# Substitutions in a nanobody against a Photobacterium DUF4279 protein

A glutamate on one strand of the target, a DUF4279 domain-containing protein from Photobacterium, offers a binder both a charge to pair with and a backbone to hydrogen-bond to.

Target sequence: MKTRYITVDLEIRSHKPFPFLAAFLKQQDTCCEVYPPNEHDPYWATNLSFEPLNNPNDCIEQHCQWLNTMHNKAKQEWDEIEHKCVNIGYETSSQHLAFTEFLSPSIIKRLAEFNLGLGLTLYSINQLEFSNYE

Starting nanobody: QVQLQESGGGLVQPGGSLRLSCAASGFTGVILTMSWVRQAPGEGREWVSDILGTKRPPYYADSVKGRFTIARDNVKNTLYLLMDSLKSDDTAVYYCARAVRSYFGTEPTLYWGQGTQVTVSS

Folding the sequences together gives this model.
Amino acid sequence: MKTRYITVDLEIRSHKPFPFLAAFLKQQDTCCEVYPPNEHDPYWATNLSFEPLNNPNDCIEQHCQWLNTMHNKAKQEWDEIEHKCVNIGYETSSQHLAFTEFLSPSIIKRLAEFNLGLGLTLYSINQLEFSNYE
Amino acid sequence: QVQLQESGGGLVQPGGSLRLSCAASGFTGVILTMSWVRQAPGEGREWVSDILGTKRPPYYADSVKGRFTIARDNVKNTLYLLMDSLKSDDTAVYYCARAVRSYFGTEPTLYWGQGTQVTVSS
């Protein structure tokens, strides 16, 4: 199996609650939960996995277009949050020489316009696949 | 306090079925993986099934593919392993595991349950 794209997640961490934004985010997933501060993390936080589409460029583009539909109260909460990113997930493999992904200039500009950082998560192959080589 | 608690193990005849449950509590952060891992006596650990993120189809080891089904219940914060057509080779302690990182963190932590015994014997 080759390295493959899973989806893009939106990660948010805020000093204060964001109830209007949270309601807006539930349009994508009604199970999107916001976690209050606790002894290990002093922030209100959430993680929303997008519908993946075929590639990260299409996923980011479509969901940035959706983010543009935020009503004023959700938009105000969004603008006040400094810690927001998209995180692209990949299931990795060693069964090929390289994995290459390009993000287009328009997607990079979209991320900047929304003040979104970019993260990458590379999931390791299950160890059972490695045991087959002994 | 972070906890994973397995249940549903037991003694079953070959060809039988079991449902394992793993209740999770006290977790904060981004869930990277949720897994079932088994260890037979004198053997290494075998990753039986996992879910990476929330949108990937589940992974299954070849030894259990078509017989086992992983499922999650986000409301109950519980992970399941539905085991059908059990064989004597499935005898093991079954652990649930969860990899989590803090929001915007880079270091994952792998949490383990205490395990539940599954014994397939005639």

Numbering runs sequentially along each chain, without an antibody scheme. The glutamate is target Glu11, and it meets Arg101 and Phe104 of the nanobody's third binding loop, CDR3. Elsewhere, CDR1 and CDR2 gather around target Tyr123.

All structures and outcomes here are computed predictions, not laboratory measurements. Each trial modifies the working design, the best variant so far, and is compared with it.

## Trial 1: Thr33→Lys, Leu52→Lys, Tyr103→Trp, Phe104→Tyr

This variant scores below the start. Beforehand, binder Thr33 and Leu52 rest against target Tyr123, while binder Tyr103 and Phe104 form backbone hydrogen bonds to target Arg13 and Glu11, respectively. Afterward, the nanobody cannot be placed reliably. Burying lysine charges or enlarging the rings could be costly, but their effects cannot be separated.

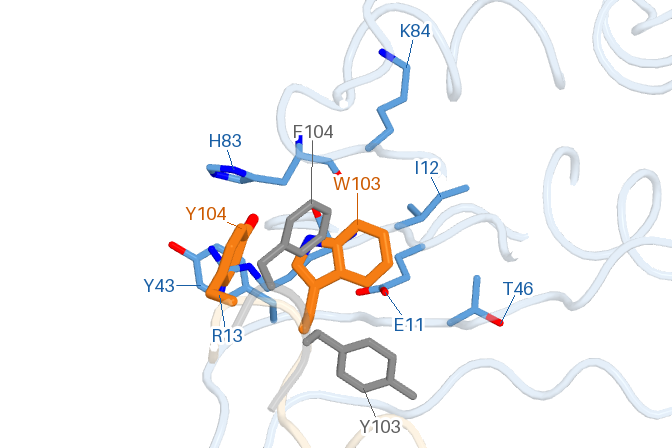
Tyr103→Trp and Phe104→Tyr laid onto the earlier pose near target Glu11, Arg13 and His83, with old side chains gray, new ones orange and target residues blue. Only one of the repeated predictions is pictured each time, with dashes for its possible hydrogen bonds; the text follows the consensus of the predictions, so the two can differ.

## Trial 2: Arg56→Leu

With leucine at this CDR2 position, computed binding holds about level, and the working design keeps arginine. Leucine preserves contact with target Ile6 but gives up a salt bridge to target Glu91. It also removes a positive charge near target Arg4, so lost attraction and relieved repulsion may cancel.

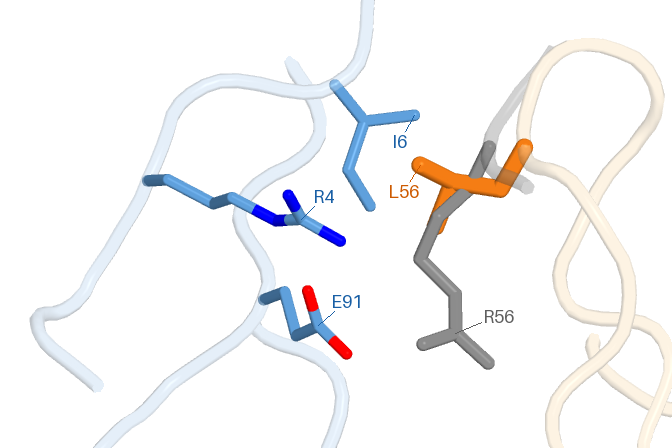
Arg56→Leu beside target Arg4, Ile6 and Glu91.

## Trial 3: Lys55→Gly

The glycine variant scores about the same as the working design and is not kept. In CDR2, Lys55 lies against target Thr7, Ser49 and Pro52, whereas glycine makes no lasting contact. Neighboring binder Thr54 gains packing and a hydrogen bond to target Asp9, which may compensate.

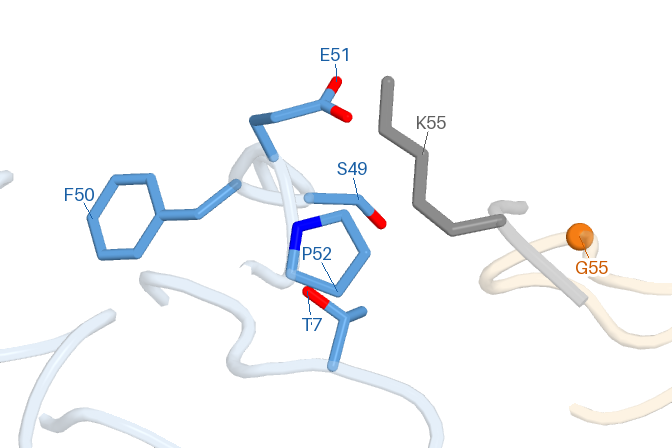
Lys55→Gly near target Thr7, Ser49, Glu51 and Pro52.

## Trial 4: Thr33→Val, Leu52→Ile, Thr54→Asn, Tyr103→Phe

Computed binding goes up sharply, and all four substitutions enter the working design. Binder Val33 and Ile52 still meet target Tyr123, and Asn54 keeps the hydrogen bond to target Ser49 while adding packing there.

In CDR3, Phe103 loses the backbone bond to target Arg13 but extends its contacts from Ala45 and Thr46 to Glu11, Tyr35 and Asn47. Removing the hydroxyl may let the ring settle more fully onto this surface, although no single substitution can take the credit.

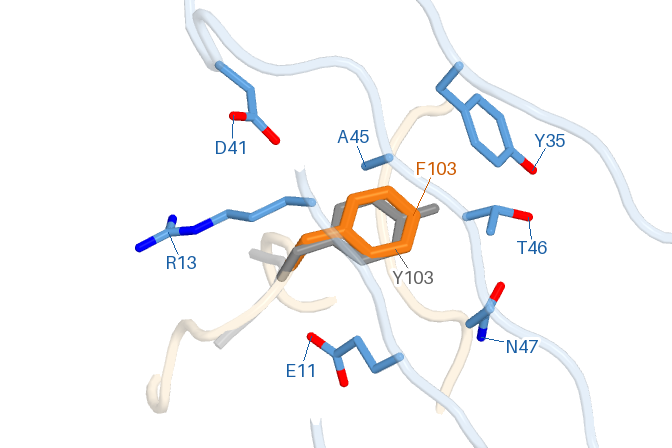
Tyr103→Phe among target Glu11, Tyr35, Ala45, Thr46 and Asn47.

## Trial 5: Lys55→Arg, Tyr59→Phe, Arg101→Asn, Phe104→Asn

Together these score far below the working design. There, binder Lys55 and Arg101 form salt bridges with target Glu51 and Glu11, and binder Tyr59 hydrogen-bonds to target Glu91. The variant has no dependable pose. Stripping both a charge and an aromatic ring from CDR3 is a plausible cause.

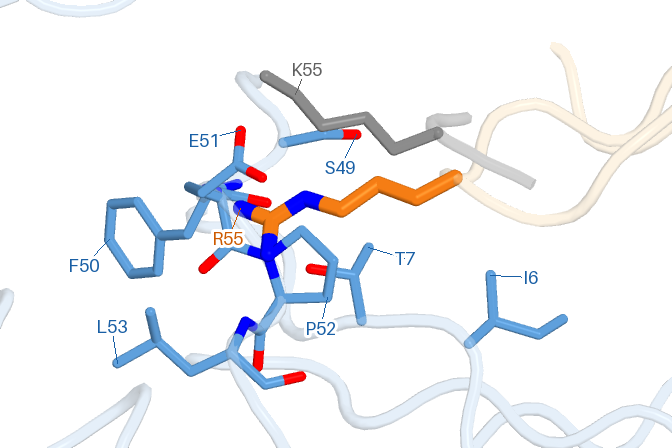
Lys55→Arg laid onto the earlier pose, near target Ser49, Glu51 and Pro52.

## Trial 6: Val33→Pro

Proline in CDR1 sends computed binding down steeply. Like valine, it touches target Tyr123, and it also reaches Ile125. However, the nanobody shifts: its Ile52 leaves target Tyr123, its Asn54 leaves Ser49, and its Asp50 approaches the like-charged Glu91. Proline restricts the backbone and lacks an amide hydrogen, which may disturb how the loops sit.

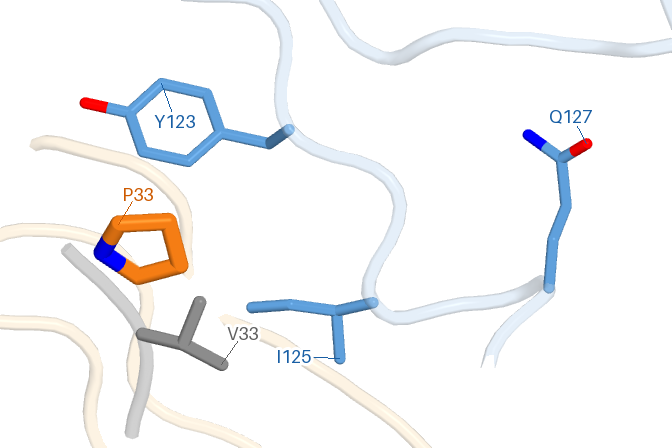
Val33→Pro beside target Tyr123, Ile125 and Gln127.

## Trial 7: Val30→Gln, Lys55→Tyr, Phe103→Thr, Phe104→Lys

The result scores far below the working design, and its placement is uncertain. Binder Val30 only grazes the target to begin with, but the other substitutions remove the charge paired with target Glu51 and both CDR3 phenylalanines. Those broadly packed rings are probably the larger loss.

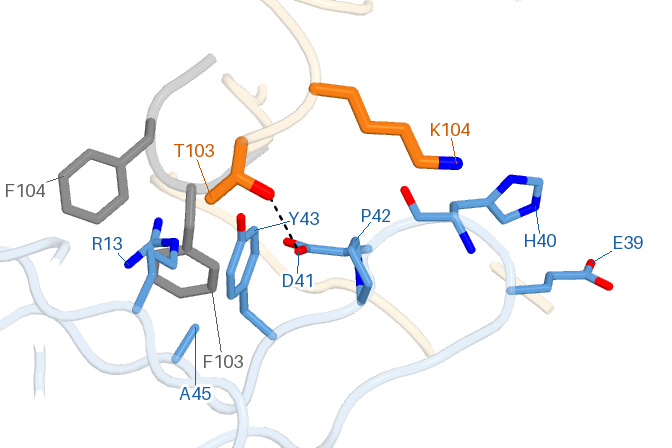
Phe103→Thr and Phe104→Lys with target Arg13, Asp41, Tyr43 and Ala45.

## Trial 8: Ile52→Tyr, Asn54→Leu, Arg101→Ala, Phe103→Thr

Computed binding goes down by a wide margin, and the pose moves. Binder Tyr52 still reaches target Tyr123, but Leu54 loses the hydrogen bond to target Ser49, and Ala101 cannot pair with target Glu11. Binder Thr103 leaves the ring's patch and merely brushes target His40, Asp41 and Tyr43. Any of these losses could contribute.

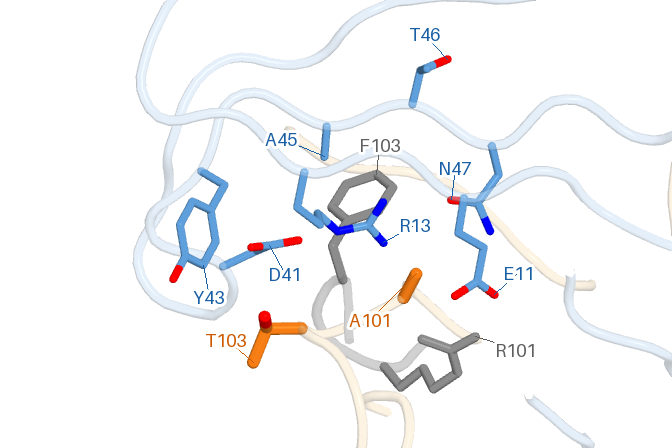
Phe103→Thr and Arg101→Ala near target Glu11, Arg13, Tyr43 and Ala45.

## Trial 9: Tyr59→Asp

Aspartate leaves computed binding essentially unchanged and is not carried forward. Tyr59, in CDR2, touches target Met1 and hydrogen-bonds to Glu91, while aspartate finds no steady partner. A modelled hydrogen bond can apparently be dispensable.

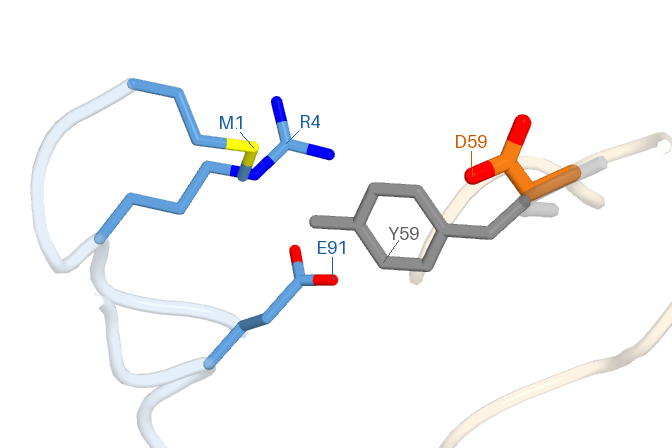
Tyr59→Asp with target Met1, Arg4 and Glu91.

## Trial 10: Phe104→Gln

This single substitution scores far below the working design. Binder Phe104 lies against two target stretches, Glu11 to Arg13 and His83 to Cys85. Glutamine contacts target Arg13 and Tyr43 instead, and the backbone bond to Glu11 disappears. The flat, nonpolar ring probably both fills this site and holds the backbone in bonding position.

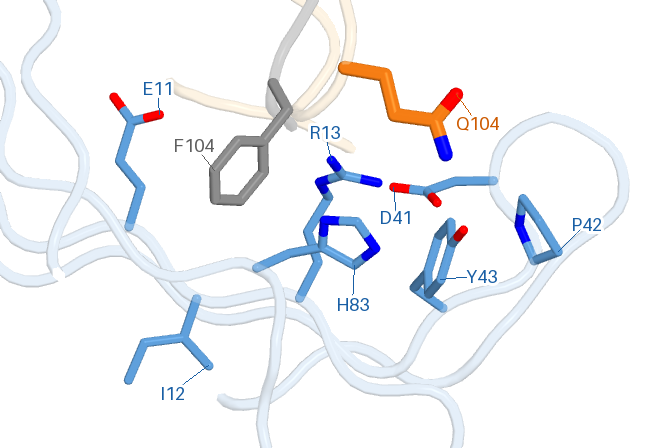
Phe104→Gln among target Glu11, Ile12, Arg13, Tyr43 and His83.

## Trial 11: Leu32→Phe, Asp50→Thr, Pro57→Glu, Phe103→Tyr

Here computed binding drops heavily. Binder position 32 stays on target Tyr123, and positions 50 and 57 make little or no contact either way. The nanobody shifts, with Tyr103 moving from the patch around target Ala45 to Tyr43. Since tyrosine reaches Ala45 in the starting design, its hydroxyl alone may not explain the move.

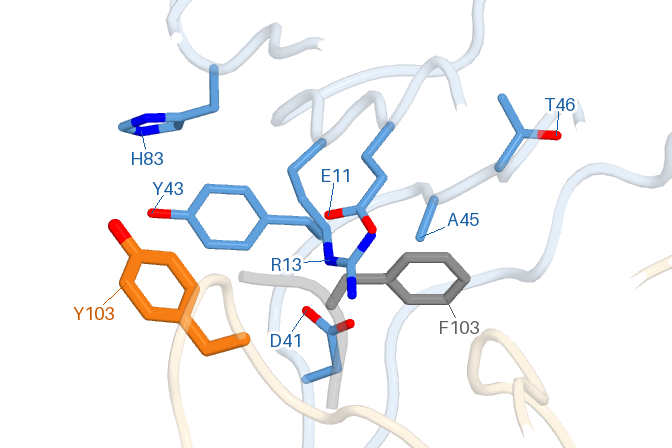
Phe103→Tyr near target Glu11, Tyr43, Ala45 and Thr46.

## Trial 12: Gly53→Trp

Tryptophan scores roughly level with the working design, so glycine stays. This CDR2 glycine skims target Tyr123, and tryptophan just as lightly skims Asp9 and Ser49. The position seems to tolerate bulk without putting it to use.

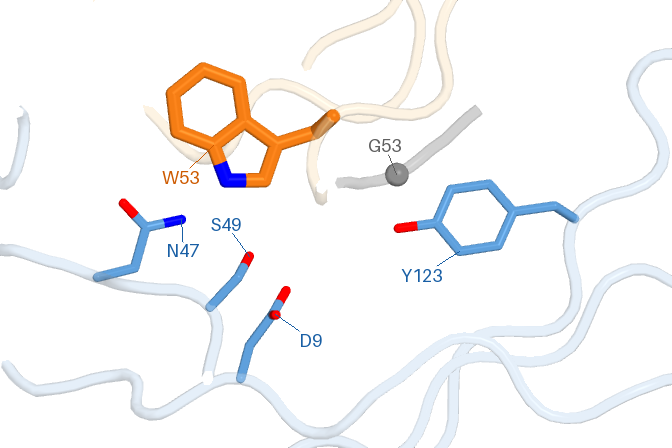
Gly53→Trp with target Asp9, Asn47, Ser49 and Tyr123.

## Trial 13: Ile31→Thr, Val33→Pro, Lys55→Gly, Leu110→Ile

The combination scores far below the working design. Binder Thr31 gains a hydrogen bond to target Ser49 and binder Ile110 reaches target Ile125, while Gly55 forfeits the salt bridge to target Glu51. The nanobody shifts much as with Val33→Pro alone, its Ile52 and Asn54 again losing their partners, which makes proline the leading suspect.

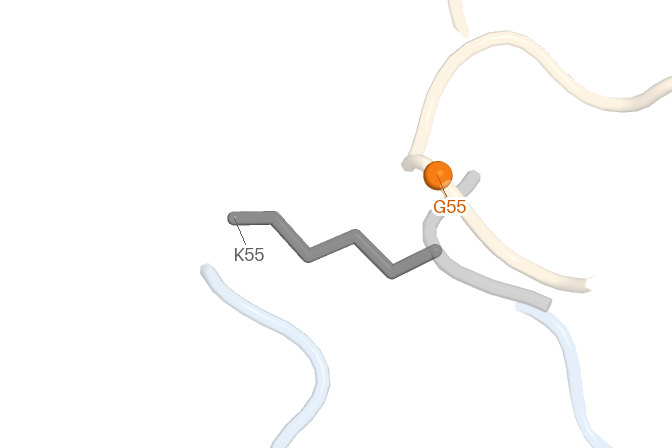
Lys55→Gly with the old binder laid onto the new pose and no target residue near enough to draw.

## Trial 14: Thr28→Phe, Asp50→Asn, Tyr59→Arg, Phe104→His

Computed binding goes down with this set. Binder Asn50 gains a hydrogen bond to the backbone of target Leu128, and Arg59 trades target Glu91 for a salt bridge with Glu129. However, Phe28 loses threonine's hold on target Tyr35 and Asn38, and His104 abandons target Glu11 to lie against Arg13, Asp41 and Tyr43. These losses seem to outweigh the new polar contacts.

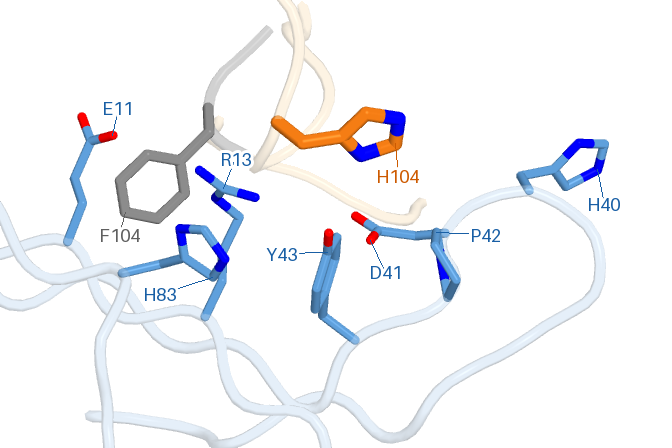
Phe104→His near target Glu11, Arg13, Asp41 and Tyr43.

## Trial 15: Gly53→Ser

Serine scores above the working design and is carried forward. It exchanges glycine's faint contact with target Tyr123 for faint ones with Ile6, Thr7 and Ser49, which explains little. Nearby, binder Arg56 gains a hydrogen bond to the backbone of target Ile6 and packs against Pro52, although binder Asn54 releases target Ser49. Serine may act indirectly, by favoring a different CDR2 shape.

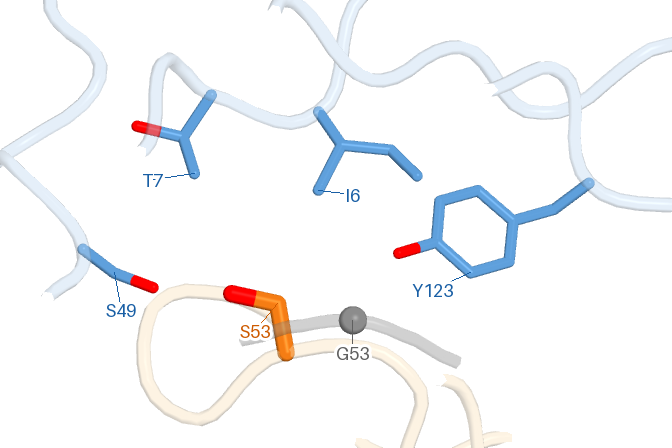
Gly53→Ser beside target Ile6, Thr7, Ser49 and Tyr123.

## The final design

The best design comes from trial 15 and carries Thr33→Val, Leu52→Ile, Gly53→Ser, Thr54→Asn and Tyr103→Phe. It scores far above the start, with a confidently predicted interface.

Final sequence: QVQLQESGGGLVQPGGSLRLSCAASGFTGVILVMSWVRQAPGEGREWVSDIISNKRPPYYADSVKGRFTIARDNVKNTLYLLMDSLKSDDTAVYYCARAVRSFFGTEPTLYWGQGTQVTVSS

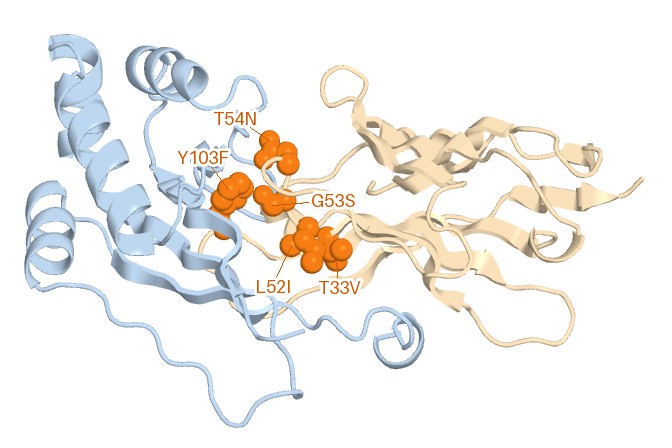
The final complex, with the target pale blue, the binder pale orange and side chains that differ from the start as orange spheres.

## What this target wants from a binder

The predictions favor an aromatic CDR3 with a positive charge beside it. Binder Phe104 has the clearest support: glutamine alone is very costly, and every combination that replaces it scores lower. Phe103 covers the patch around target Tyr35 and Ala45, and Arg101 pairs with target Glu11, though neither is tested alone.

Around target Tyr123, the favored design uses aliphatic side chains at binder positions 32, 33 and 52, with serine preferred at 53. Its Lys55 and Arg56 bond to target Glu51 and the backbone of Tyr5 and Ile6, respectively, but the single substitutions tried at 55, 56 and 59 change little in earlier designs. The framework contributes Val37 and Trp112 against target Phe130, and Arg45 opposite target Glu134.

The predictions argue against proline at binder position 33, against polar replacements for the CDR3 phenylalanines, and against trading their packing for new hydrogen bonds or salt bridges elsewhere.